Nanobody variants against a Xanthomonadales serine/threonine-protein kinase

The target kinase sequence: MHGDEPGANDATEFIGDARAADAAGVLEPGMQLGPYLIRSVLGEGGMGRVYLAEQLRPVHREVALKLIREQVASPLARAYFDVERQALAQMQHPAIAQVFDAGTTEQGYPYLAMEVVEGVPVTRFCREQQLGRDARLALFARVCHGVQHAHQKGIIHRDLKPANVLVRRVDGTPMPKIIDFGIAIGGSAGSEG

The starting nanobody, numbered sequentially rather than by an antibody scheme: QVQLVESGGGLVQAGGSLRLSCAASGFTLSKYDTHWYRQAPGKEREWVAAILAEGGKTHYADSVKGRFTISRDNAKNTVYLQMNSLKPEDTAVYYCNVLEPIGAIGIYRYWGQGTQVTVSA

Modelled complex:
């Protein structure tokens, strides 16, 4: 019965398959992982799935919950995950999607709870808003400051491209957010000579 | 260019039924998960039901399970919410929602305008 999250703090522990969380590290809408109630699958890749989830406590908010399919089973793999997890949790920059929580399930699957970023890709924003050269350069500079911050924290974006920068206006100002900073799971640094 | 239009709300007595519709234009609904949310006066928005893009699997909040049925008609590019055995606590504005994922954690969100459902005692 480890598919149930015994630390969950609501009246509904799950509404779907009783064995889902234990069996595969795959969640469906209506299932719960700790304080996170799953609403949708946002994406799927070789490393795992990302869900839209509702955090139920301490306050309600939407989060992007990344669940890694590869279990952190060995002490060495766990140590690598913990180092990278701590670096990601320390990033705090206006141009970077914030990490709210990171950990592993009781079954050993790593997860990361992050800001859900709403907006349009930067190239679409620039085109639709008809931004002039100076405004585009200012926006690009904000992206560069975010990239620099991540590098200073030891986090390198493996696939930085315009599609991974979302923009919306905040108090009239175009503000970018870089998305898809990921955790590298699988111990690539530890196994190389 | 993308639009979602809800319809079918209204006033109904407890125990009654309503069928809500969410018609989409500008994109193919079956390529994305479609959700219904609701918001009662003085309360936060609450997830109600989902129909998944692949396979059309359906999921429901505990409060509506067994009473509500979500379905999709691909030919009409429309999602429905059949609401049976309605209770006064089902009174809310009901919203259709589709998410377009952008990368791993980004979204572009499409919402309808909402349709009012009122269930009298």

Every structure and binding effect described here is a computed prediction, not a measurement.

1. We put glutamine in place of the nanobody's His35 and histidine in place of Ile105, and predicted binding is greatly reduced. In the starting design, His35 in CDR1 hydrogen-bonds to the backbone of target Arg39 and rests against Ser40. Ile105 in CDR3 packs against target Ala64, Met114 and Ile179, and its backbone pairs with Val117. The variant has no reliable pose. A polar ring may suit that greasy pocket poorly, but either replacement could be responsible.

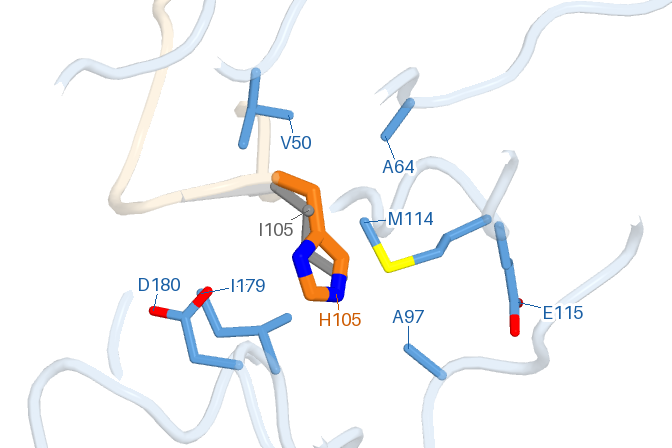
Histidine in place of Ile105, near target Ala64, Met114 and Ile179, with the old side chain gray, the new one orange and target residues blue. The close-ups each come from a single predicted structure, whose polar contacts are dashed; the description keeps to bonds found in a majority of the models.

2. Aspartate in place of Lys31, with serine in place of Gly103, is predicted to be deleterious. Lys31 in CDR1 has no steady contact, and Gly103 in CDR3 only grazes target Ile179 and Asp180. The variant cannot be placed with confidence, and such sparse contacts do not explain the loss.

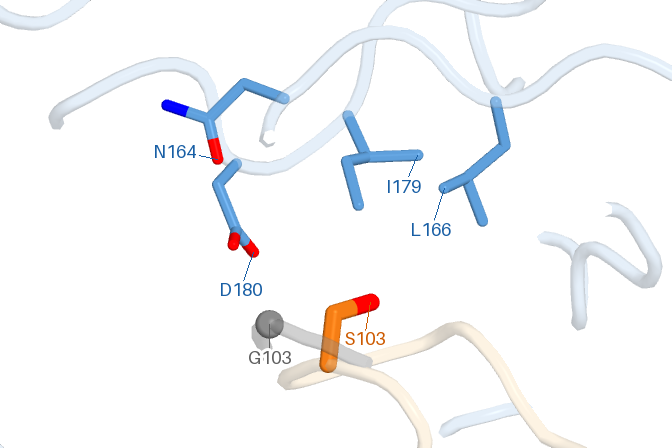
Serine in place of Gly103, with target Leu166, Ile179 and Asp180.

3. With threonine in place of Ile107, the predicted effect is strongly negative. This CDR3 isoleucine lies against target Leu42, Val116 and Glu118, and forms a backbone hydrogen bond with Val117. Threonine keeps the branched shape but is smaller and polar. No dependable pose remains, which suggests that this position needs a larger nonpolar surface.

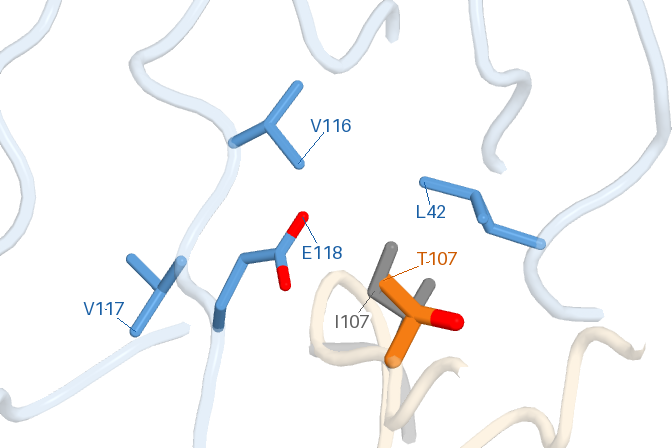
Threonine in place of Ile107, with target Leu42, Val116, Val117 and Glu118.

4. Histidine in place of Lys57, arginine in place of Ile105 and tyrosine in place of Ile107 are together computed to be highly unfavorable. The CDR2 lysine's salt bridge to target Glu28 is at stake, along with the packing of both isoleucines. The pose is uncertain, but burying a charge at 105 or fitting a ring at 107 could be costly. The starting design remains the current lead.

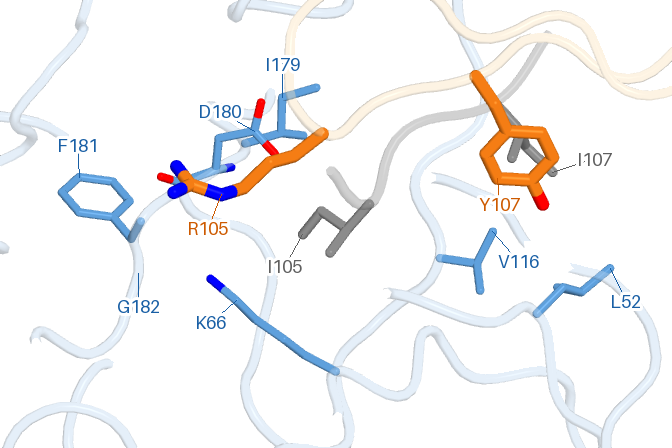
Arginine in place of Ile105 and tyrosine in place of Ile107, overlaid on the earlier design's pose, with target Leu52, Lys66, Val116 and Asp180.

5. Next come isoleucine in place of Leu99 and asparagine in place of Tyr108, both in CDR3, and predicted binding is improved. Position 99 trades packing against target Leu52 for a light touch on Leu42, while Asn108 sits against target Val120 as the tyrosine did. The nanobody's Glu100 gains a salt bridge to target Arg124, and Ala104 loses its backbone hydrogen bond to target Asp180. The benefit may therefore be indirect, through a resettled loop. Both replacements pass into the current lead.

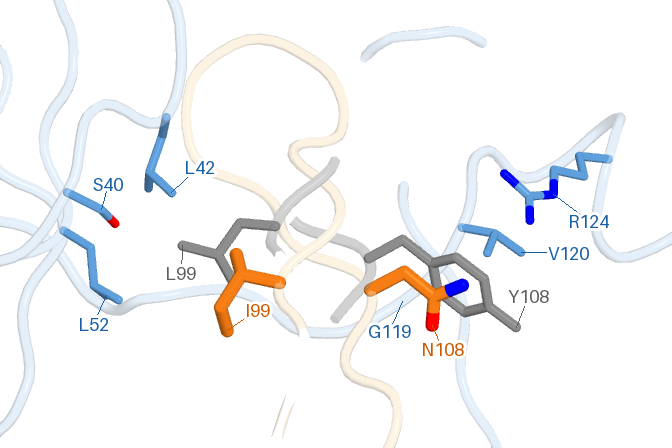
Isoleucine in place of Leu99 and asparagine in place of Tyr108, with target Leu42, Leu52, Val120 and Arg124.

6. Tyrosine in place of Gly106 is expected to reduce affinity sharply. The glycine, between the isoleucines at 105 and 107, brushes target Val117, Leu166 and Ile179. With tyrosine, the model finds no convincing pose. There is probably no room for a ring, or the loop needs a backbone shape that glycine adopts more easily.

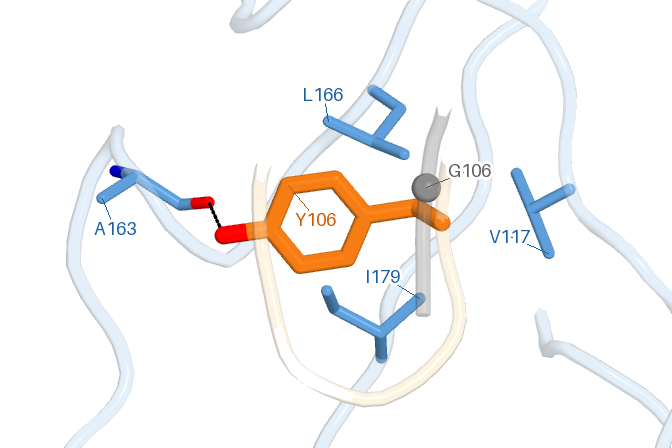
Tyrosine in place of Gly106, with target Val117, Leu166 and Ile179.

7. For tryptophan in place of Ile102 and lysine in place of Arg109, the predicted effect is strongly negative. In CDR3 of the current lead, Ile102 nestles against target Pro121 and Leu166, and Arg109 forms salt bridges with target Glu62 and Glu118. Lysine preserves the charge, so tryptophan's bulk is a plausible cause, but this paired change yields no trustworthy pose to settle the matter.

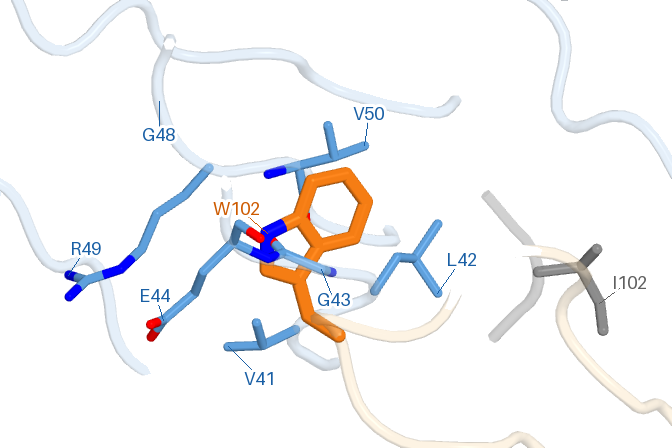
Tryptophan in place of Ile102, overlaid on the earlier design's pose, with target Leu42, Gly43, Glu44 and Val50.

8. Tryptophan in place of Ala104, with tyrosines in place of Ile105 and Gly106, is predicted to be severely deleterious. Ala104 lightly touches target Val50 and Ile179, next to the pocket that holds the nanobody's Ile105. Consecutive aromatic rings probably overcrowd this site, and the pose is again unreliable. Tyrosine at 106 was damaging alone, so we learn little about the other two replacements.

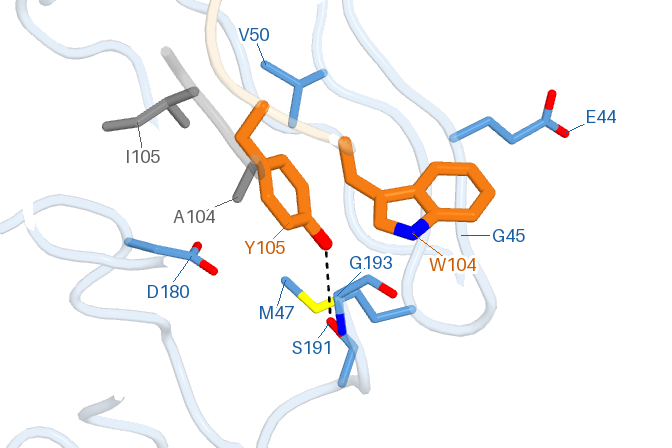
Tryptophan in place of Ala104 and tyrosine in place of Ile105, with target Glu44, Met47, Val50 and Asp180.

9. Isoleucine in place of Pro101 and serine in place of Gly103 are computed to be favorable. Ile101 keeps the proline's packing against target Leu42. Ser103 skims target Leu42, Ile179 and Asp180, where the glycine now had no steady contact, while the nanobody's Asp33 loses its hydrogen bond to target Ser40. These small shifts do not clearly explain the gain, though the serine, also present in variant 2, is evidently acceptable in this setting. This variant becomes the current lead.

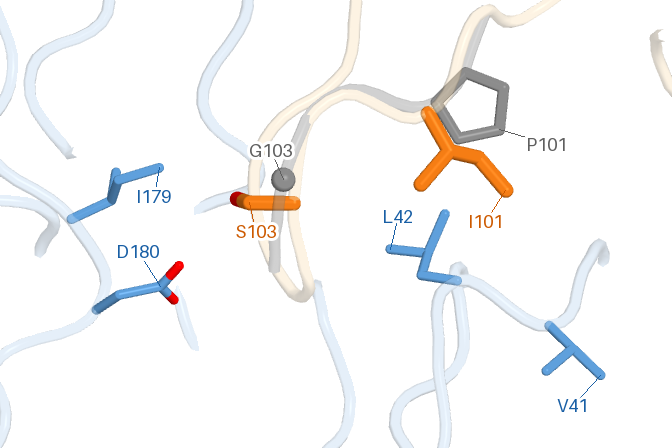
Isoleucine in place of Pro101 and serine in place of Gly103, with target Leu42, Ile179 and Asp180.

10. With glutamine in place of His35, this time alone, predicted binding is reduced. The histidine in the current lead hydrogen-bonds to target Ser40, whereas glutamine bonds to target Arg39. The rigid ring may fit this strand better than a flexible amide does. We keep histidine.

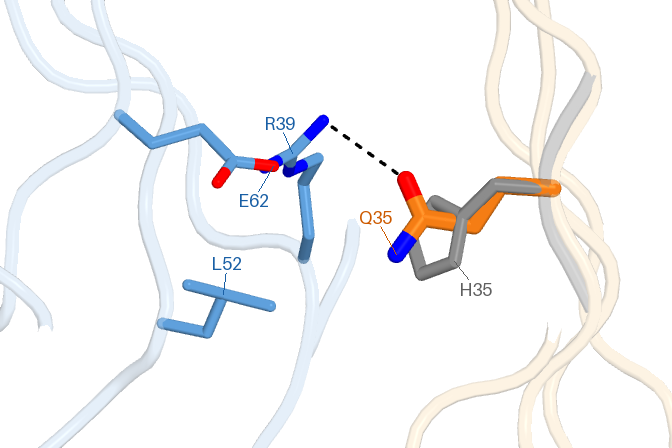
Glutamine in place of His35, with the old binder overlaid on the new pose, beside target Arg39, Leu52 and Glu62.

11. Aspartate in place of Ala104 is expected to enhance affinity. It retains the packing that alanine now makes with target Val50 and adds a salt bridge to target Lys66. It also approaches the like charge of target Asp180, but the attraction apparently outweighs that repulsion. Asp104 joins the current lead.

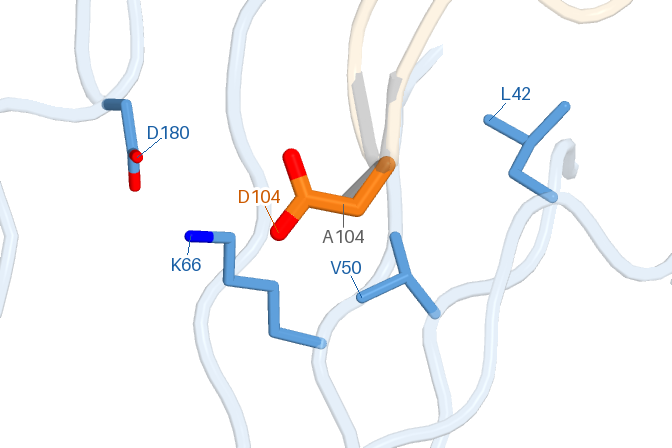
Aspartate in place of Ala104, with target Val50, Lys66 and Asp180.

12. Aspartate in place of Ile105, with glutamine in place of Asn108, is computed to be very unfavorable. Asp105 keeps the backbone bond to target Val117 and the contact with Ile179, but loses packing against Ala64, Met114 and Val117. Gln108 still meets target Val120. The salt bridge from Asp104 to target Lys66 disappears, and Arg109 exchanges its bridge to target Glu118 for a backbone hydrogen bond. A short, charged side chain in a nonpolar pocket is the likeliest problem.

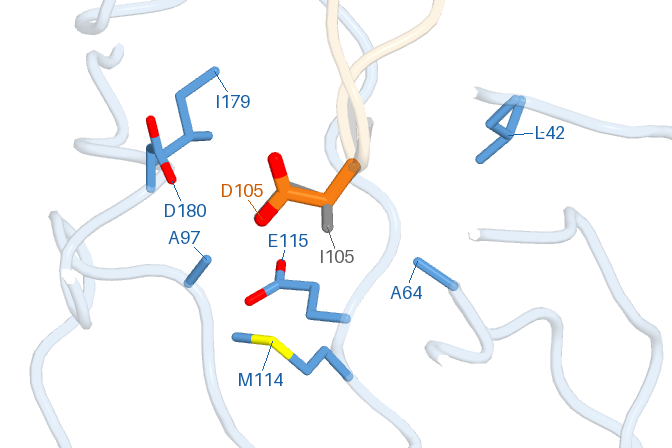
Aspartate in place of Ile105, with target Ala64, Met114 and Ile179.

13. When valine goes in place of Ala50 and proline in place of Ile105, predicted binding is greatly reduced. Val50 in CDR2 just reaches target Arg39, where alanine had no steady contact. Proline still packs against target Ala64, Met114 and Ile179, but lacks an amide hydrogen, and the backbone bond to Val117 is gone. The nanobody also loses contacts with target Glu28, Ser40 and Val120, while gaining others with Glu62 and Glu118. This suggests that filling the pocket is insufficient without backbone pairing, although the valine may contribute.

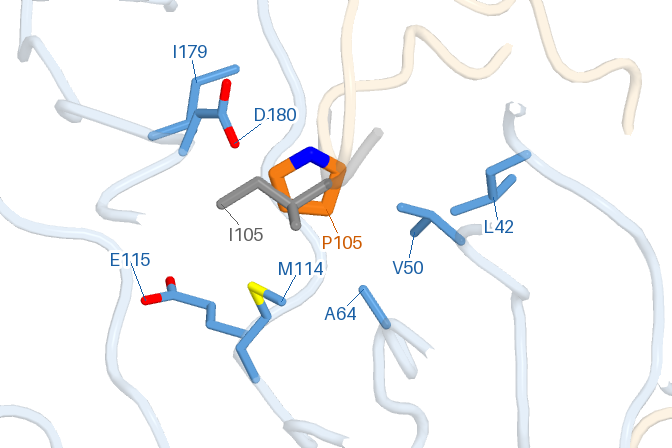
Proline in place of Ile105, with target Ala64, Met114 and Ile179.

14. Serine in place of Lys57 and methionine in place of Ile107 are predicted to be roughly neutral. Serine gives up the salt bridge to target Glu28. Methionine preserves packing against target Val116 and Glu118 and backbone bonds to Val117 and Gly119, and also reaches Leu52. Elsewhere, Asp33 regains target Ser40, Asp104 moves away from target Asp180, and Ile105 stops packing against target Val117. A flexible hydrophobic chain seems acceptable at 107, though gains and losses may cancel. The current lead stands.

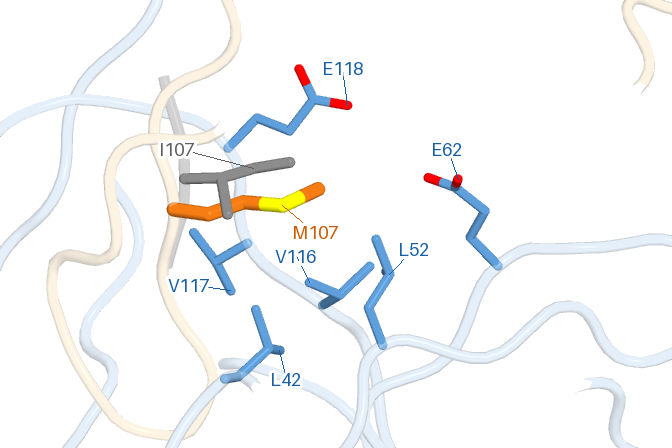
Methionine in place of Ile107, with target Leu52, Val116, Val117 and Glu118.

15. With phenylalanine in place of Tyr32, aspartate in place of Gly55 and serine in place of Arg109, the predicted effect is positive. Neither position 32 in CDR1 nor 55 in CDR2 makes steady contact, before or after. Ser109 replaces the salt bridges to target Glu62 and Glu118 with side-chain and backbone hydrogen bonds to Glu118. Lys57 loses its bridge to target Glu28, and Asp104 loses both its bridge to target Lys66 and its proximity to Asp180. Relieved repulsion might help, but no single replacement can take the credit. All three carry forward.

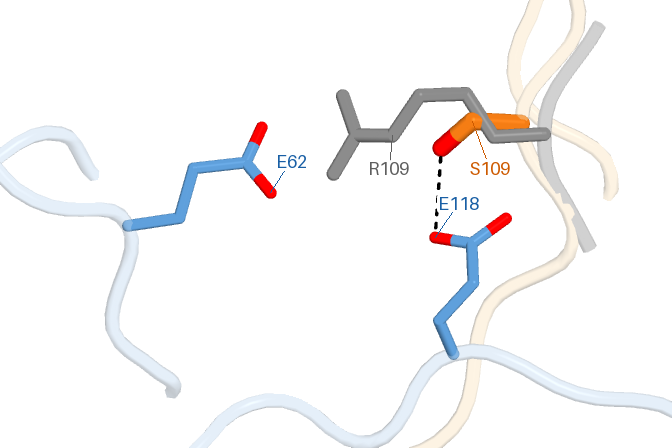
Serine in place of Arg109, with target Glu62 and Glu118.

Variant 15 is the best overall, with a confidently modelled interface and predicted binding greatly improved over the start. Its sequence: QVQLVESGGGLVQAGGSLRLSCAASGFTLSKFDTHWYRQAPGKEREWVAAILAEDGKTHYADSVKGRFTISRDNAKNTVYLQMNSLKPEDTAVYYCNVIEIISDIGINSYWGQGTQVTVSA

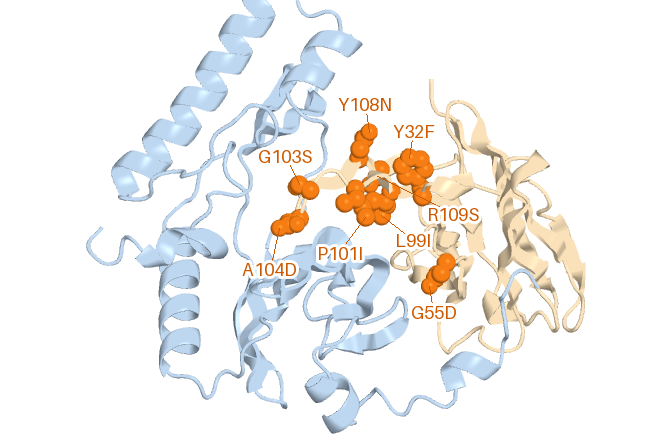
The final complex, with the target pale blue, the nanobody pale orange and side chains that differ from the start as orange spheres.

So what does this kinase want? The predictions favor a CDR3 that pairs its backbone with target Val117 and Gly119 and presents aliphatic side chains. Ile105 fills the pocket of target Ala64, Met114 and Ile179, Gly106 stays small, and isoleucine or perhaps methionine at 107 covers target Leu52 and Val116. Isoleucines at 99, 101 and 102 meet target Leu52, Leu42 and the Pro121–Leu166 patch, respectively.

Around that core, the predictions favor polar partners: His35 for target Ser40, Glu100 for target Arg124 and Ser109 for target Glu118. Aspartate is preferred to alanine at 104, although its salt bridge does not persist. The nanobody's Trp47, Leu52 and His59 pack around target Pro29, and its Tyr37 and Asn97 hydrogen-bond to target Arg39, but these positions remain untested.

The clearest things to avoid are tyrosine at 106, threonine at 107 and glutamine at 35. On evidence from combined replacements only, the predictions also disfavor charge, aromatic rings or proline at 105, and added bulk at 102.